# Shaping a minibinder against a UPF0278 family protein

The target is a DNA-binding protein of the UPF0278 family from Dyadobacter, or possibly one domain of it.

Target sequence: MDQLDSFDRDIHSMTGFIENIENALALLSLDCNADPAVYAELVRNKMDYAGLLEDVKKKREAYIVSRQQNATGKATAATKKEYDRRNKAYLSTRSNYLKPGDN

Starting minibinder, 91 residues: MEFFEDMSPEELEEFFEEREEEVIERAERVIRRRRRSGSSSSEDDAIISLLESLISQLREFRREKVYFFLRHGFDPFELLFFFMLVVFAFL

Predicted starting complex, target first:
């Protein structure tokens, strides 16, 4: 899959999730029995997703610039190293969040 | 088992899918209950539409969530927590 297509798909998906959060917030604002803590958490989630979406857009722009400059360069082993590092970090940080199991 | 750090992306995807199906099932029960109540409110229709949109979006995004985390540092289990909050809000 083309890397630019991958960015565009990710941006589309994140935009859709943000729209769903906005729709949930709108419905909760009409509900006089809505729990304020749930509303506040959804606002926090919206802000977090919006931040991540901006980061993805920045990565996309950086990729476009790099591709234009990459007429003299090529994708590096750092891309694979970055994926390996993120996978390892994800598993480390999730062990405290998810219930651990025995092996 | 006391560790998740040795899970492959494929194993994490399977674990996530199992949790996702549980949350989707609860959301579908809310949808059925609100349809059965006979409520004519546009509010119920909007809640049903939201839940159906979330279910559809989670299923479409399902296989990409682990790779999405690897690409962007996004925690896919926060999506499940968000979905659970919406289901709780509209029980």
């Amino acid at each position: 899959m083309d890397q630019l297509d991958s960015f565009d798909r990710d941006i589309h998906s994140m935009t859709g999730f943000i729209e769903n959060i906005e729709n949930a917030l709108a419905l909760l604002s009409l509900d006089c029995n809505a729990d304020p803590a749930v509303y506040a958490e959804l606002v926090r989630n919206k802000m977090d997703y919006a931040g991540l979406l901006e980061d993805v857009k920045k990565k996309r722009e950086a990729y476009i610039v790099s591709r234009q400059q990459n007429a003299t360069g090529k994708a590096t082993a750092a891309t694979k190293k970055e994926y390996d590092r993120r996978n390892k970090a994800y598993l480390s940080t999730r062990s405290n969040y998810l219930k651990p199991g025995d092996n | 088992m006391e560790f998740f750090e040795d899970m492959s992306p494929e194993e994490l995807e399977e674990f996530f899918e199992e949790r996702e199906e549980e949350v989707i099932e609860r959301a579908e029960r809310v949808i059925r209950r609100r349809r059965r109540s006979g409520s004519s409110s546009s509010e119920d229709d909007a809640i049903i539409s939201l839940l159906e949109s979330l279910i559809s979006q989670l299923r479409e995004f399902r296989r990409e969530k682990v790779y999405f985390f690897l690409r962007h540092g996004f925690d896919p289990f926060e999506l499940l927590f968000f979905f659970m909050l919406v289901v709780f809000a509209f029980l």

The site is largely helical. Hydrophobic target residues such as Phe17, Ile21, Ala24 and Leu27 lie among polar ones such as Arg9, Asp10, Asn20 and Glu41. The binder meets them mainly with helices 3, 4 and 5.

All structures and effects on binding described here are computed, not measured. Each variant is made from, and compared with, the best design so far, called the parent. Mutations are always in the binder.

## 1. Glutamate 5 to methionine, phenylalanine 90 to tyrosine

With these mutations applied, predicted binding is reduced, and the parent stays. Position 5 has no stable target contact before or after. In helix 5, binder Phe90 rests against target Leu27 and Leu28, whereas tyrosine only grazes them, and the binder shifts. A hydroxyl may suit this greasy patch poorly, though the mutation is not tested alone.

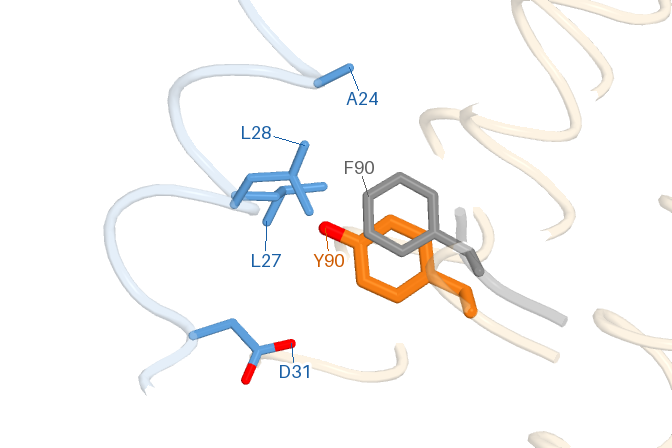
Phenylalanine 90 (gray) to tyrosine (orange), with target Ala24, Leu27, Leu28 and Asp31 (blue). Only one of the repeated predictions is pictured each time, with dashes for its possible hydrogen bonds; the text follows the consensus of the predictions, so the two can differ.

## 2. Glutamate 43 to tyrosine

If we introduce this mutation, we expect tighter binding, so the variant becomes the parent. The glutamate, in helix 3, hardly reaches target Leu27, Leu30 and Asp31. Tyrosine lies against both leucines and hydrogen-bonds to the Leu27 backbone. It probably helps by covering nonpolar surface and removing a negative charge near an aspartate.

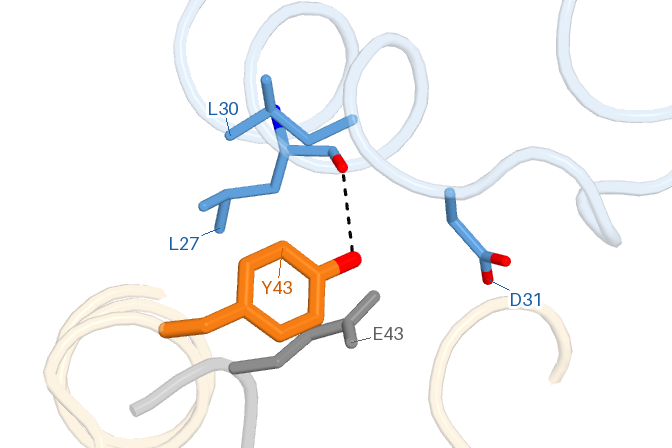
Glutamate 43 to tyrosine, with target Leu27, Leu30 and Asp31.

## 3. Glutamate 5 to arginine, phenylalanine 82 to valine

Modelled binding surpasses that of the parent, and both mutations are kept. Position 5 still makes no lasting contact. In helix 5, binder Phe82 touches target Ile21 and Leu42, while valine touches Phe17, Ile21 and Asn45. The smaller side chain may fit better between the target's helices, but the credit belongs to the pair.

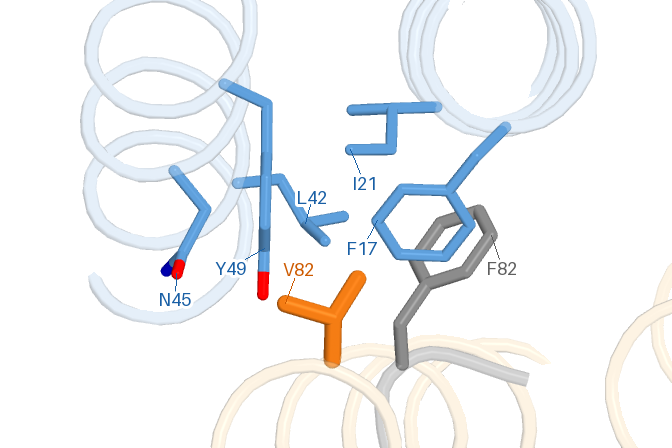
Phenylalanine 82 to valine, with target Phe17, Ile21, Leu42 and Asn45.

## 4. Glutamine 57 to asparagine, glutamate 78 to arginine

Once these mutations are in the sequence, predicted affinity is higher, and both carry forward. In helix 3, binder Asn57 preserves the hydrogen bond to target Asn20 and bonds to the backbone of Gly16 instead of Ser13.

In helix 5, binder Glu78 merely brushes target Tyr49, whereas arginine forms a hydrogen bond with Asn45 and a salt bridge with Asp48. Charge pairing is a plausible benefit, but either mutation could contribute, and the binder also shifts to reach target Arg94.

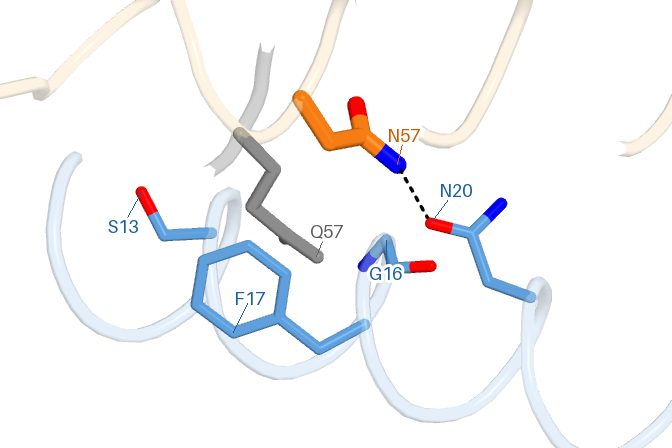
Glutamine 57 to asparagine, with target Ser13, Gly16, Phe17 and Asn20.

## 5. Glutamate 64 to glutamine

With this mutation, the complex is predicted to form as readily as before, so the parent stays. The glutamate, in helix 4, only skims target Arg9, and glutamine has no regular partner. Losing so marginal a contact appears to cost little.

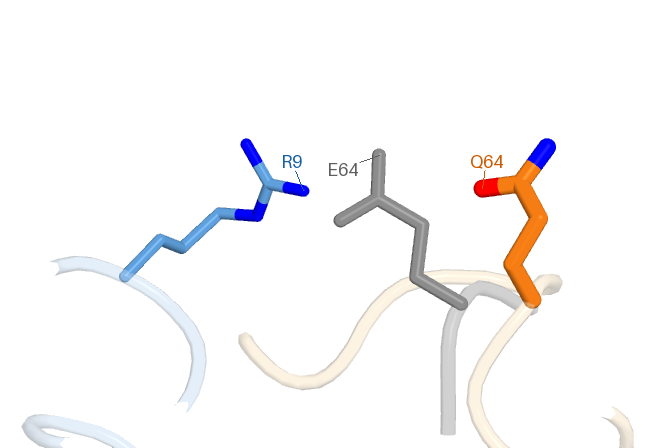
Glutamate 64 to glutamine, with target Arg9.

## 6. Phenylalanine 74 to leucine, leucine 79 to lysine

With both applied, computed binding is greatly reduced, and neither is kept. Binder loop position 74 loses its packing against target Tyr49 and Leu52. In helix 5, lysine gains a salt bridge to target Asp48 but gives up leucine's contact with Phe17, and the binder moves. The new bridge apparently cannot repay the lost hydrophobic packing.

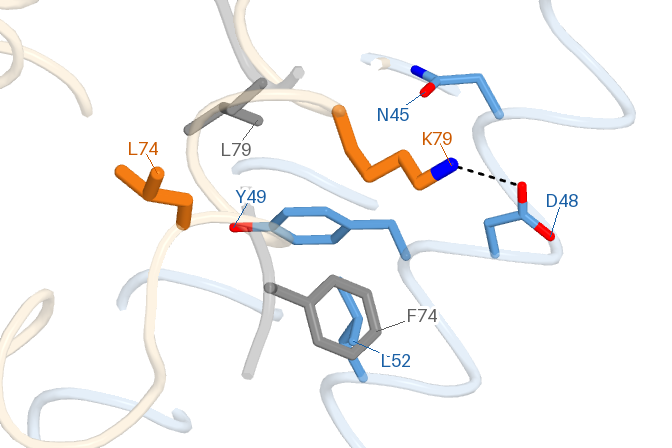
Leucine 79 to lysine and phenylalanine 74 to leucine, with the old binder overlaid on the new pose beside target Asn45, Asp48, Tyr49 and Leu52.

## 7. Glutamate 60 to aspartate

If we make this mutation, we expect looser binding, so it is dropped. The glutamate, in a binder loop, lightly touches target His12, and the shorter aspartate loses that touch. Packing by binder Phe68 and Phe69 also thins. The local contact alone hardly explains the outcome.

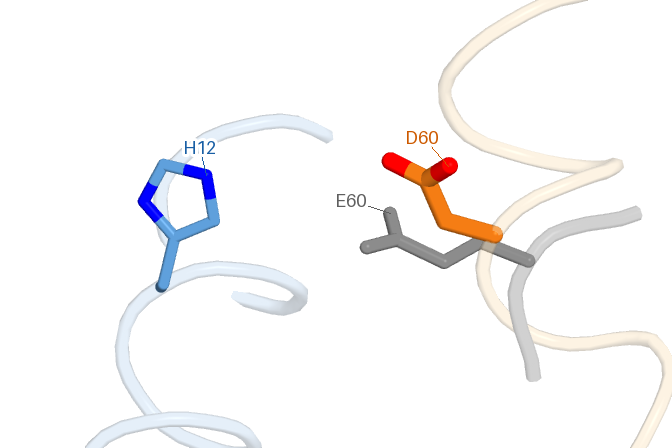
Glutamate 60 to aspartate, with target His12.

## 8. Tyrosine 43 to phenylalanine, phenylalanine 68 to leucine

Predicted binding trails that of the parent, which stays. Without its hydroxyl, binder residue 43 loses the hydrogen bond to target Leu27, and its contact with Leu30 goes too. In helix 4, binder Leu68 still meets target Asp10 and Met14 but no longer Leu52 or Val56. Either trimmed side chain could be responsible.

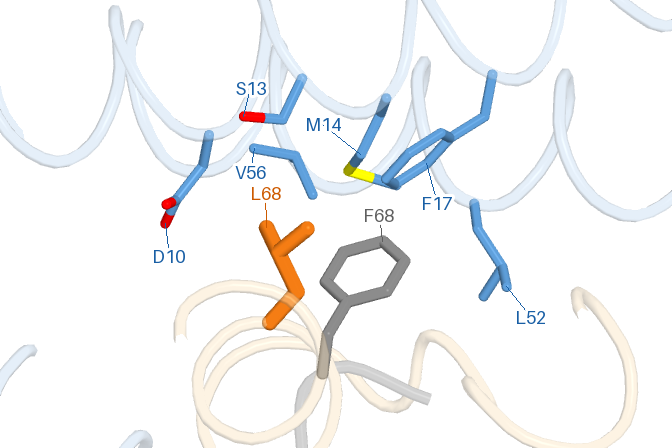
Phenylalanine 68 to leucine, with target Asp10, Met14, Leu52 and Val56.

## 9. Phenylalanine 90 to isoleucine

Once isoleucine is in place, computed affinity is lower, and the mutation is discarded. The parent's ring covers target Ala24, Leu27 and Leu28, while isoleucine holds none of them. Being hydrophobic is apparently not enough here: reach and shape seem to matter too.

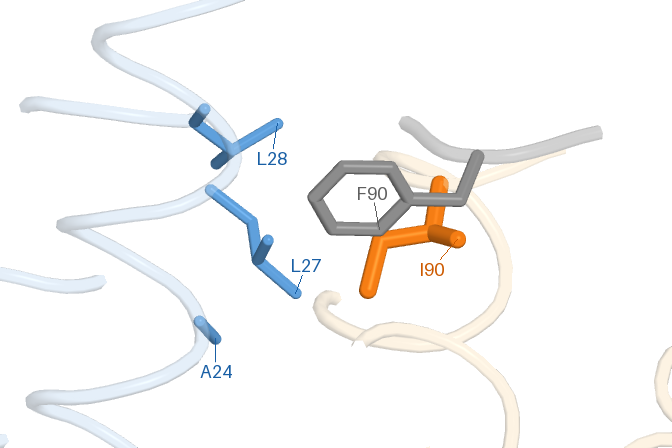
Phenylalanine 90 to isoleucine, with target Ala24, Leu27 and Leu28.

## 10. Leucine 70 to lysine, leucine 79 to phenylalanine

If the binder takes both mutations, the complex is expected to form less readily, so the parent stays. In helix 4, lysine loses leucine's contact with target Tyr90. Binder Phe79 retains target Phe17 and Tyr49 as partners, but the pose changes. The cause could be lost packing at 70 or extra bulk at 79.

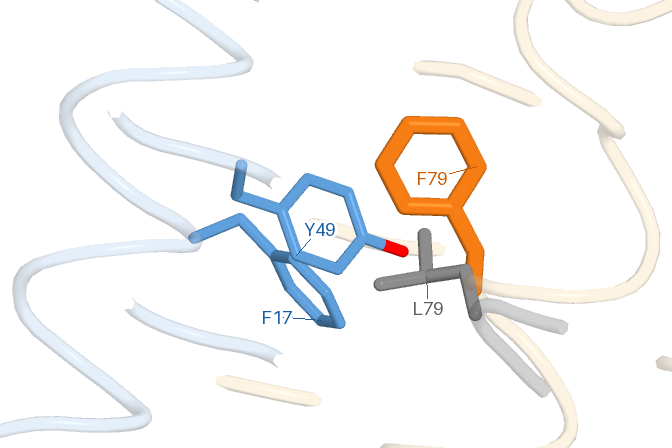
Leucine 79 to phenylalanine, with target Phe17 and Tyr49.

## 11. Serine 53 to threonine, phenylalanine 74 to aspartate

With this pair applied, predicted binding is maintained, and the parent is retained. In helix 3, threonine loses serine's hydrogen bond to target Asn20, while binder Asp74 only grazes target Tyr49 and Leu52. The contacts do not explain this tolerance. It does hint that binder Lys79 is the greater problem in variant 6.

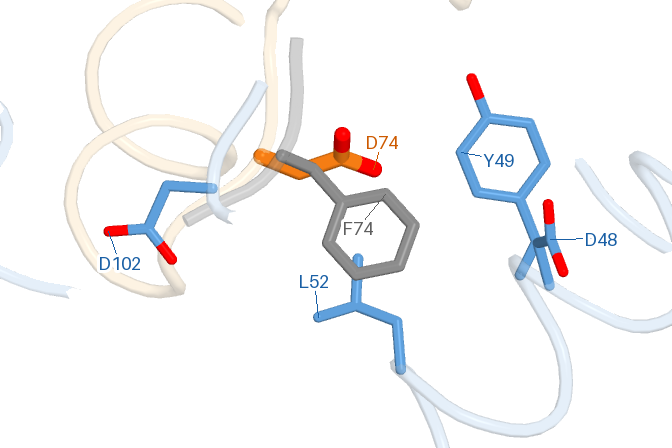
Phenylalanine 74 to aspartate, with target Asp48, Tyr49 and Leu52.

## 12. Leucine 85 to arginine

If we introduce arginine here, we expect tighter binding, and this variant becomes the parent. The leucine, in helix 5, lies against target Glu41 without complementing its charge. Arginine preserves that packing and adds a salt bridge, the likely source of the gain, although the binder also shifts.

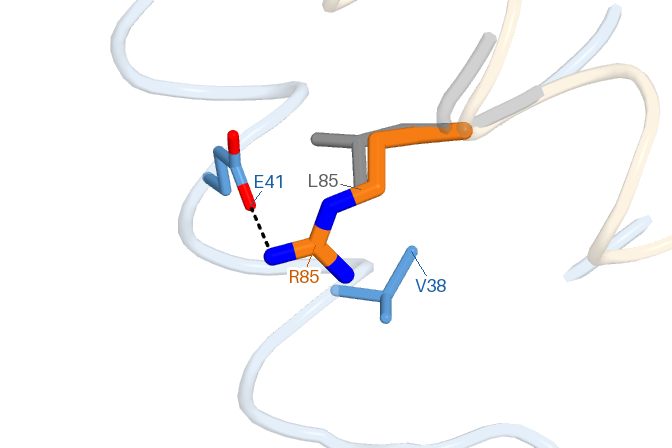
Leucine 85 to arginine, with target Val38 and Glu41.

## 13. Leucine 50 to valine, phenylalanine 83 to tryptophan

Modelled binding falls behind that of the parent, and both are dropped. In helix 3, valine keeps most of leucine's contacts. In helix 5, the larger ring trades target Phe17 and Asn20 for Ile21 and Ala24. The binder resettles, and its Tyr43 loses the hydrogen bond to target Leu27, while its Ser53 and Asn57 lose theirs to target Asn20. These losses may outweigh new contacts along helix 5.

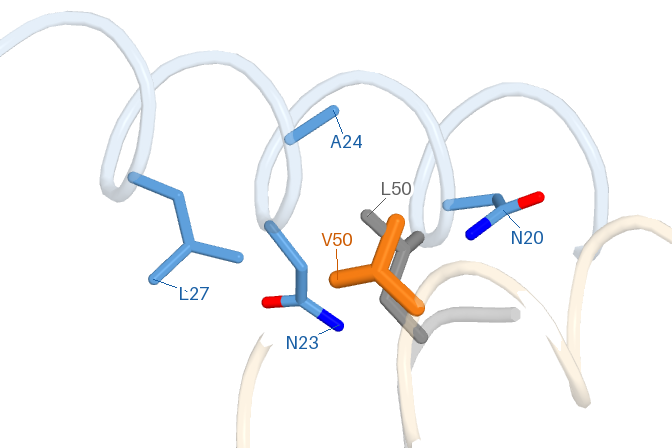
Leucine 50 to valine, with target Asn20, Asn23, Ala24 and Leu27.

## 14. Glutamate 64 to glutamine, in the current parent

Once glutamine is in this sequence, predicted affinity is essentially unchanged, and the parent stays. This time binder Glu64 has a salt bridge with target Arg9, which glutamine reduces to a glancing contact. The bridge seems to add little, as is common for charge pairs near water.

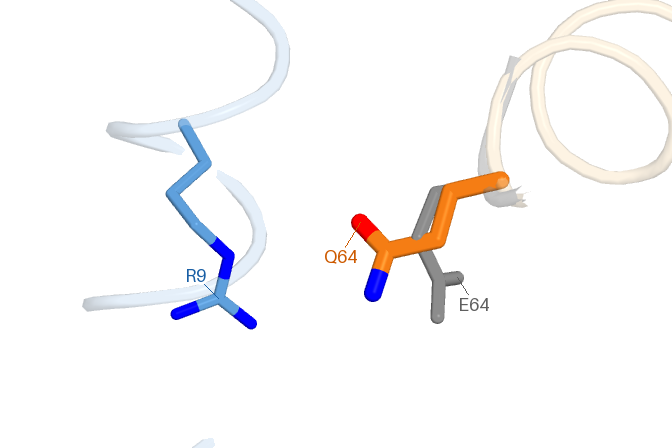
Glutamate 64 to glutamine, with target Arg9.

## 15. Glutamate 2 to isoleucine

After this mutation, the complex is expected to form about as readily, so it is not adopted. Neither side chain at this helix 1 position engages the target consistently, which fits the outcome.

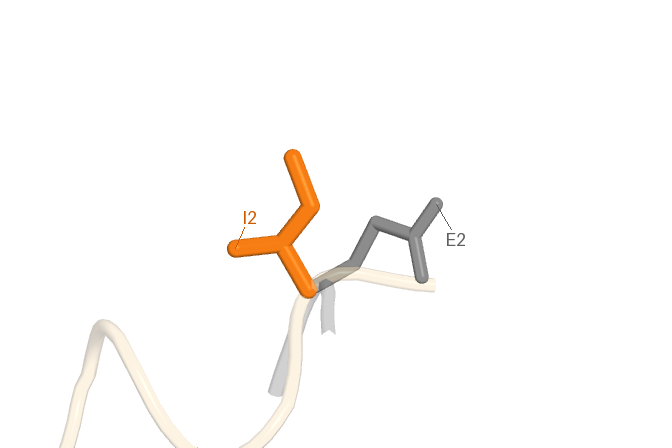
Glutamate 2 to isoleucine, with no target residue near enough to draw.

## 16. Histidine 72 to glutamate, valine 86 to isoleucine

With both applied, computed binding holds steady, and the parent remains. In helix 4, glutamate gains a salt bridge to target Lys59 but loses histidine's contact with Val56. In helix 5, isoleucine adds target Ile21 to valine's partners, Ala24 and Leu42. Gains and losses may cancel.

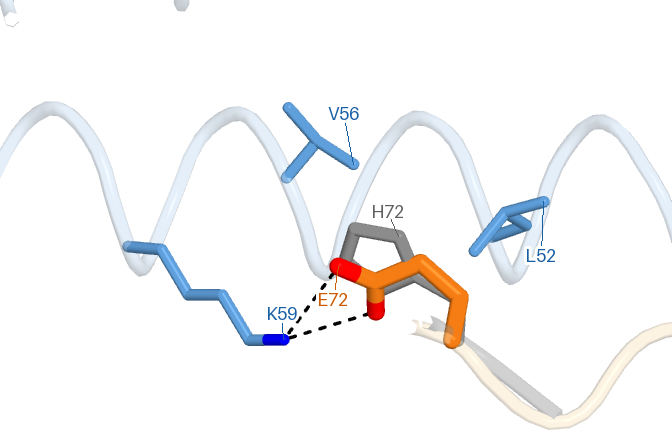
Histidine 72 to glutamate, with target Leu52, Val56 and Lys59.

## 17. Glutamate 64 to tyrosine, alanine 89 to leucine

If we introduce these mutations, we expect looser binding, and neither is kept. Tyrosine gives up the salt bridge to target Arg9. In helix 5, alanine scarcely reaches target Leu28, whereas leucine presses against Leu28 and Val38. The binder shifts, losing hydrogen bonds from its Tyr43 and Glu60. Since variant 14 tolerates losing the bridge, added bulk at either position is the likelier cause.

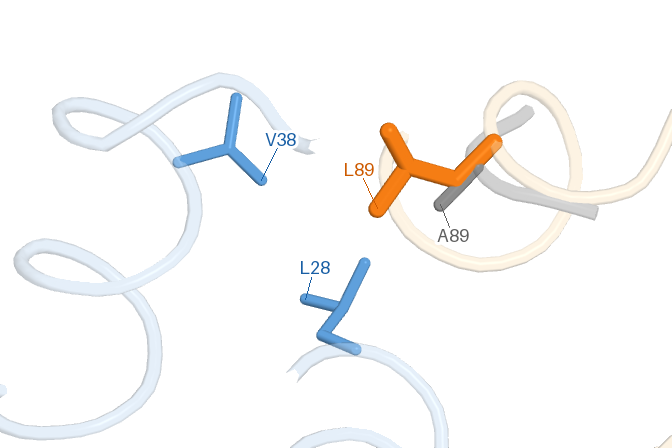
Alanine 89 to leucine, with the old binder overlaid on the new pose beside target Leu28 and Val38.

## The resulting design

Variant 12 is the best overall and is predicted to bind far better than the start. Its mutations give it Arg5, Tyr43, Asn57, Arg78, Val82 and Arg85.

Final sequence: MEFFRDMSPEELEEFFEEREEEVIERAERVIRRRRRSGSSSSYDDAIISLLESLISNLREFRREKVYFFLRHGFDPFRLLFVFMRVVFAFL

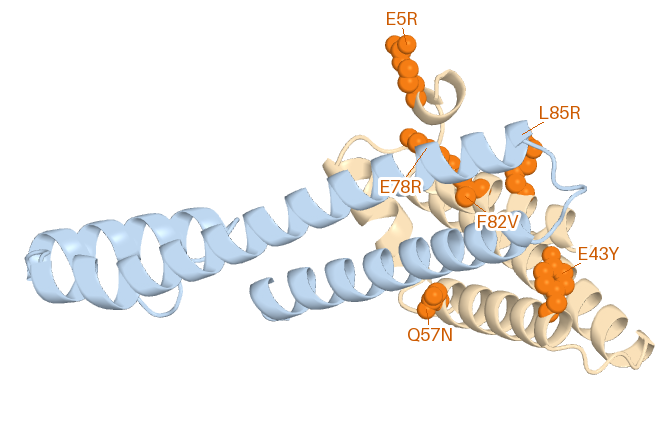
The final complex, with the target pale blue, the binder pale orange and side chains that differ from the start as orange spheres.

## What this target wants from a binder

The predictions favor well-fitted hydrophobic cover. Binder Tyr43, Leu50 and Phe90 gather around target Leu27, with the tyrosine also bonding to its backbone. Binder Phe68, Phe69, Leu79, Val82 and Phe83 cover the surface formed by target Met14, Phe17, Ile21 and Tyr49.

They also favor complementary polar groups. Binder Arg85 pairs with target Glu41, and binder Arg78 with target Asp48, while binder Asn57 hydrogen-bonds to target Asn20. Among the adopted mutations, only Tyr43 and Arg85 show a predicted benefit on their own.

The predictions argue against isoleucine at binder position 90 and a shorter acid at 60. Less certainly, because the mutations come in pairs, they discourage charge or extra bulk at 79, larger residues at 83 and 89, smaller ones at 50 and 68, and a hydroxyl at 90. A new salt bridge appears most useful when the packing around it survives.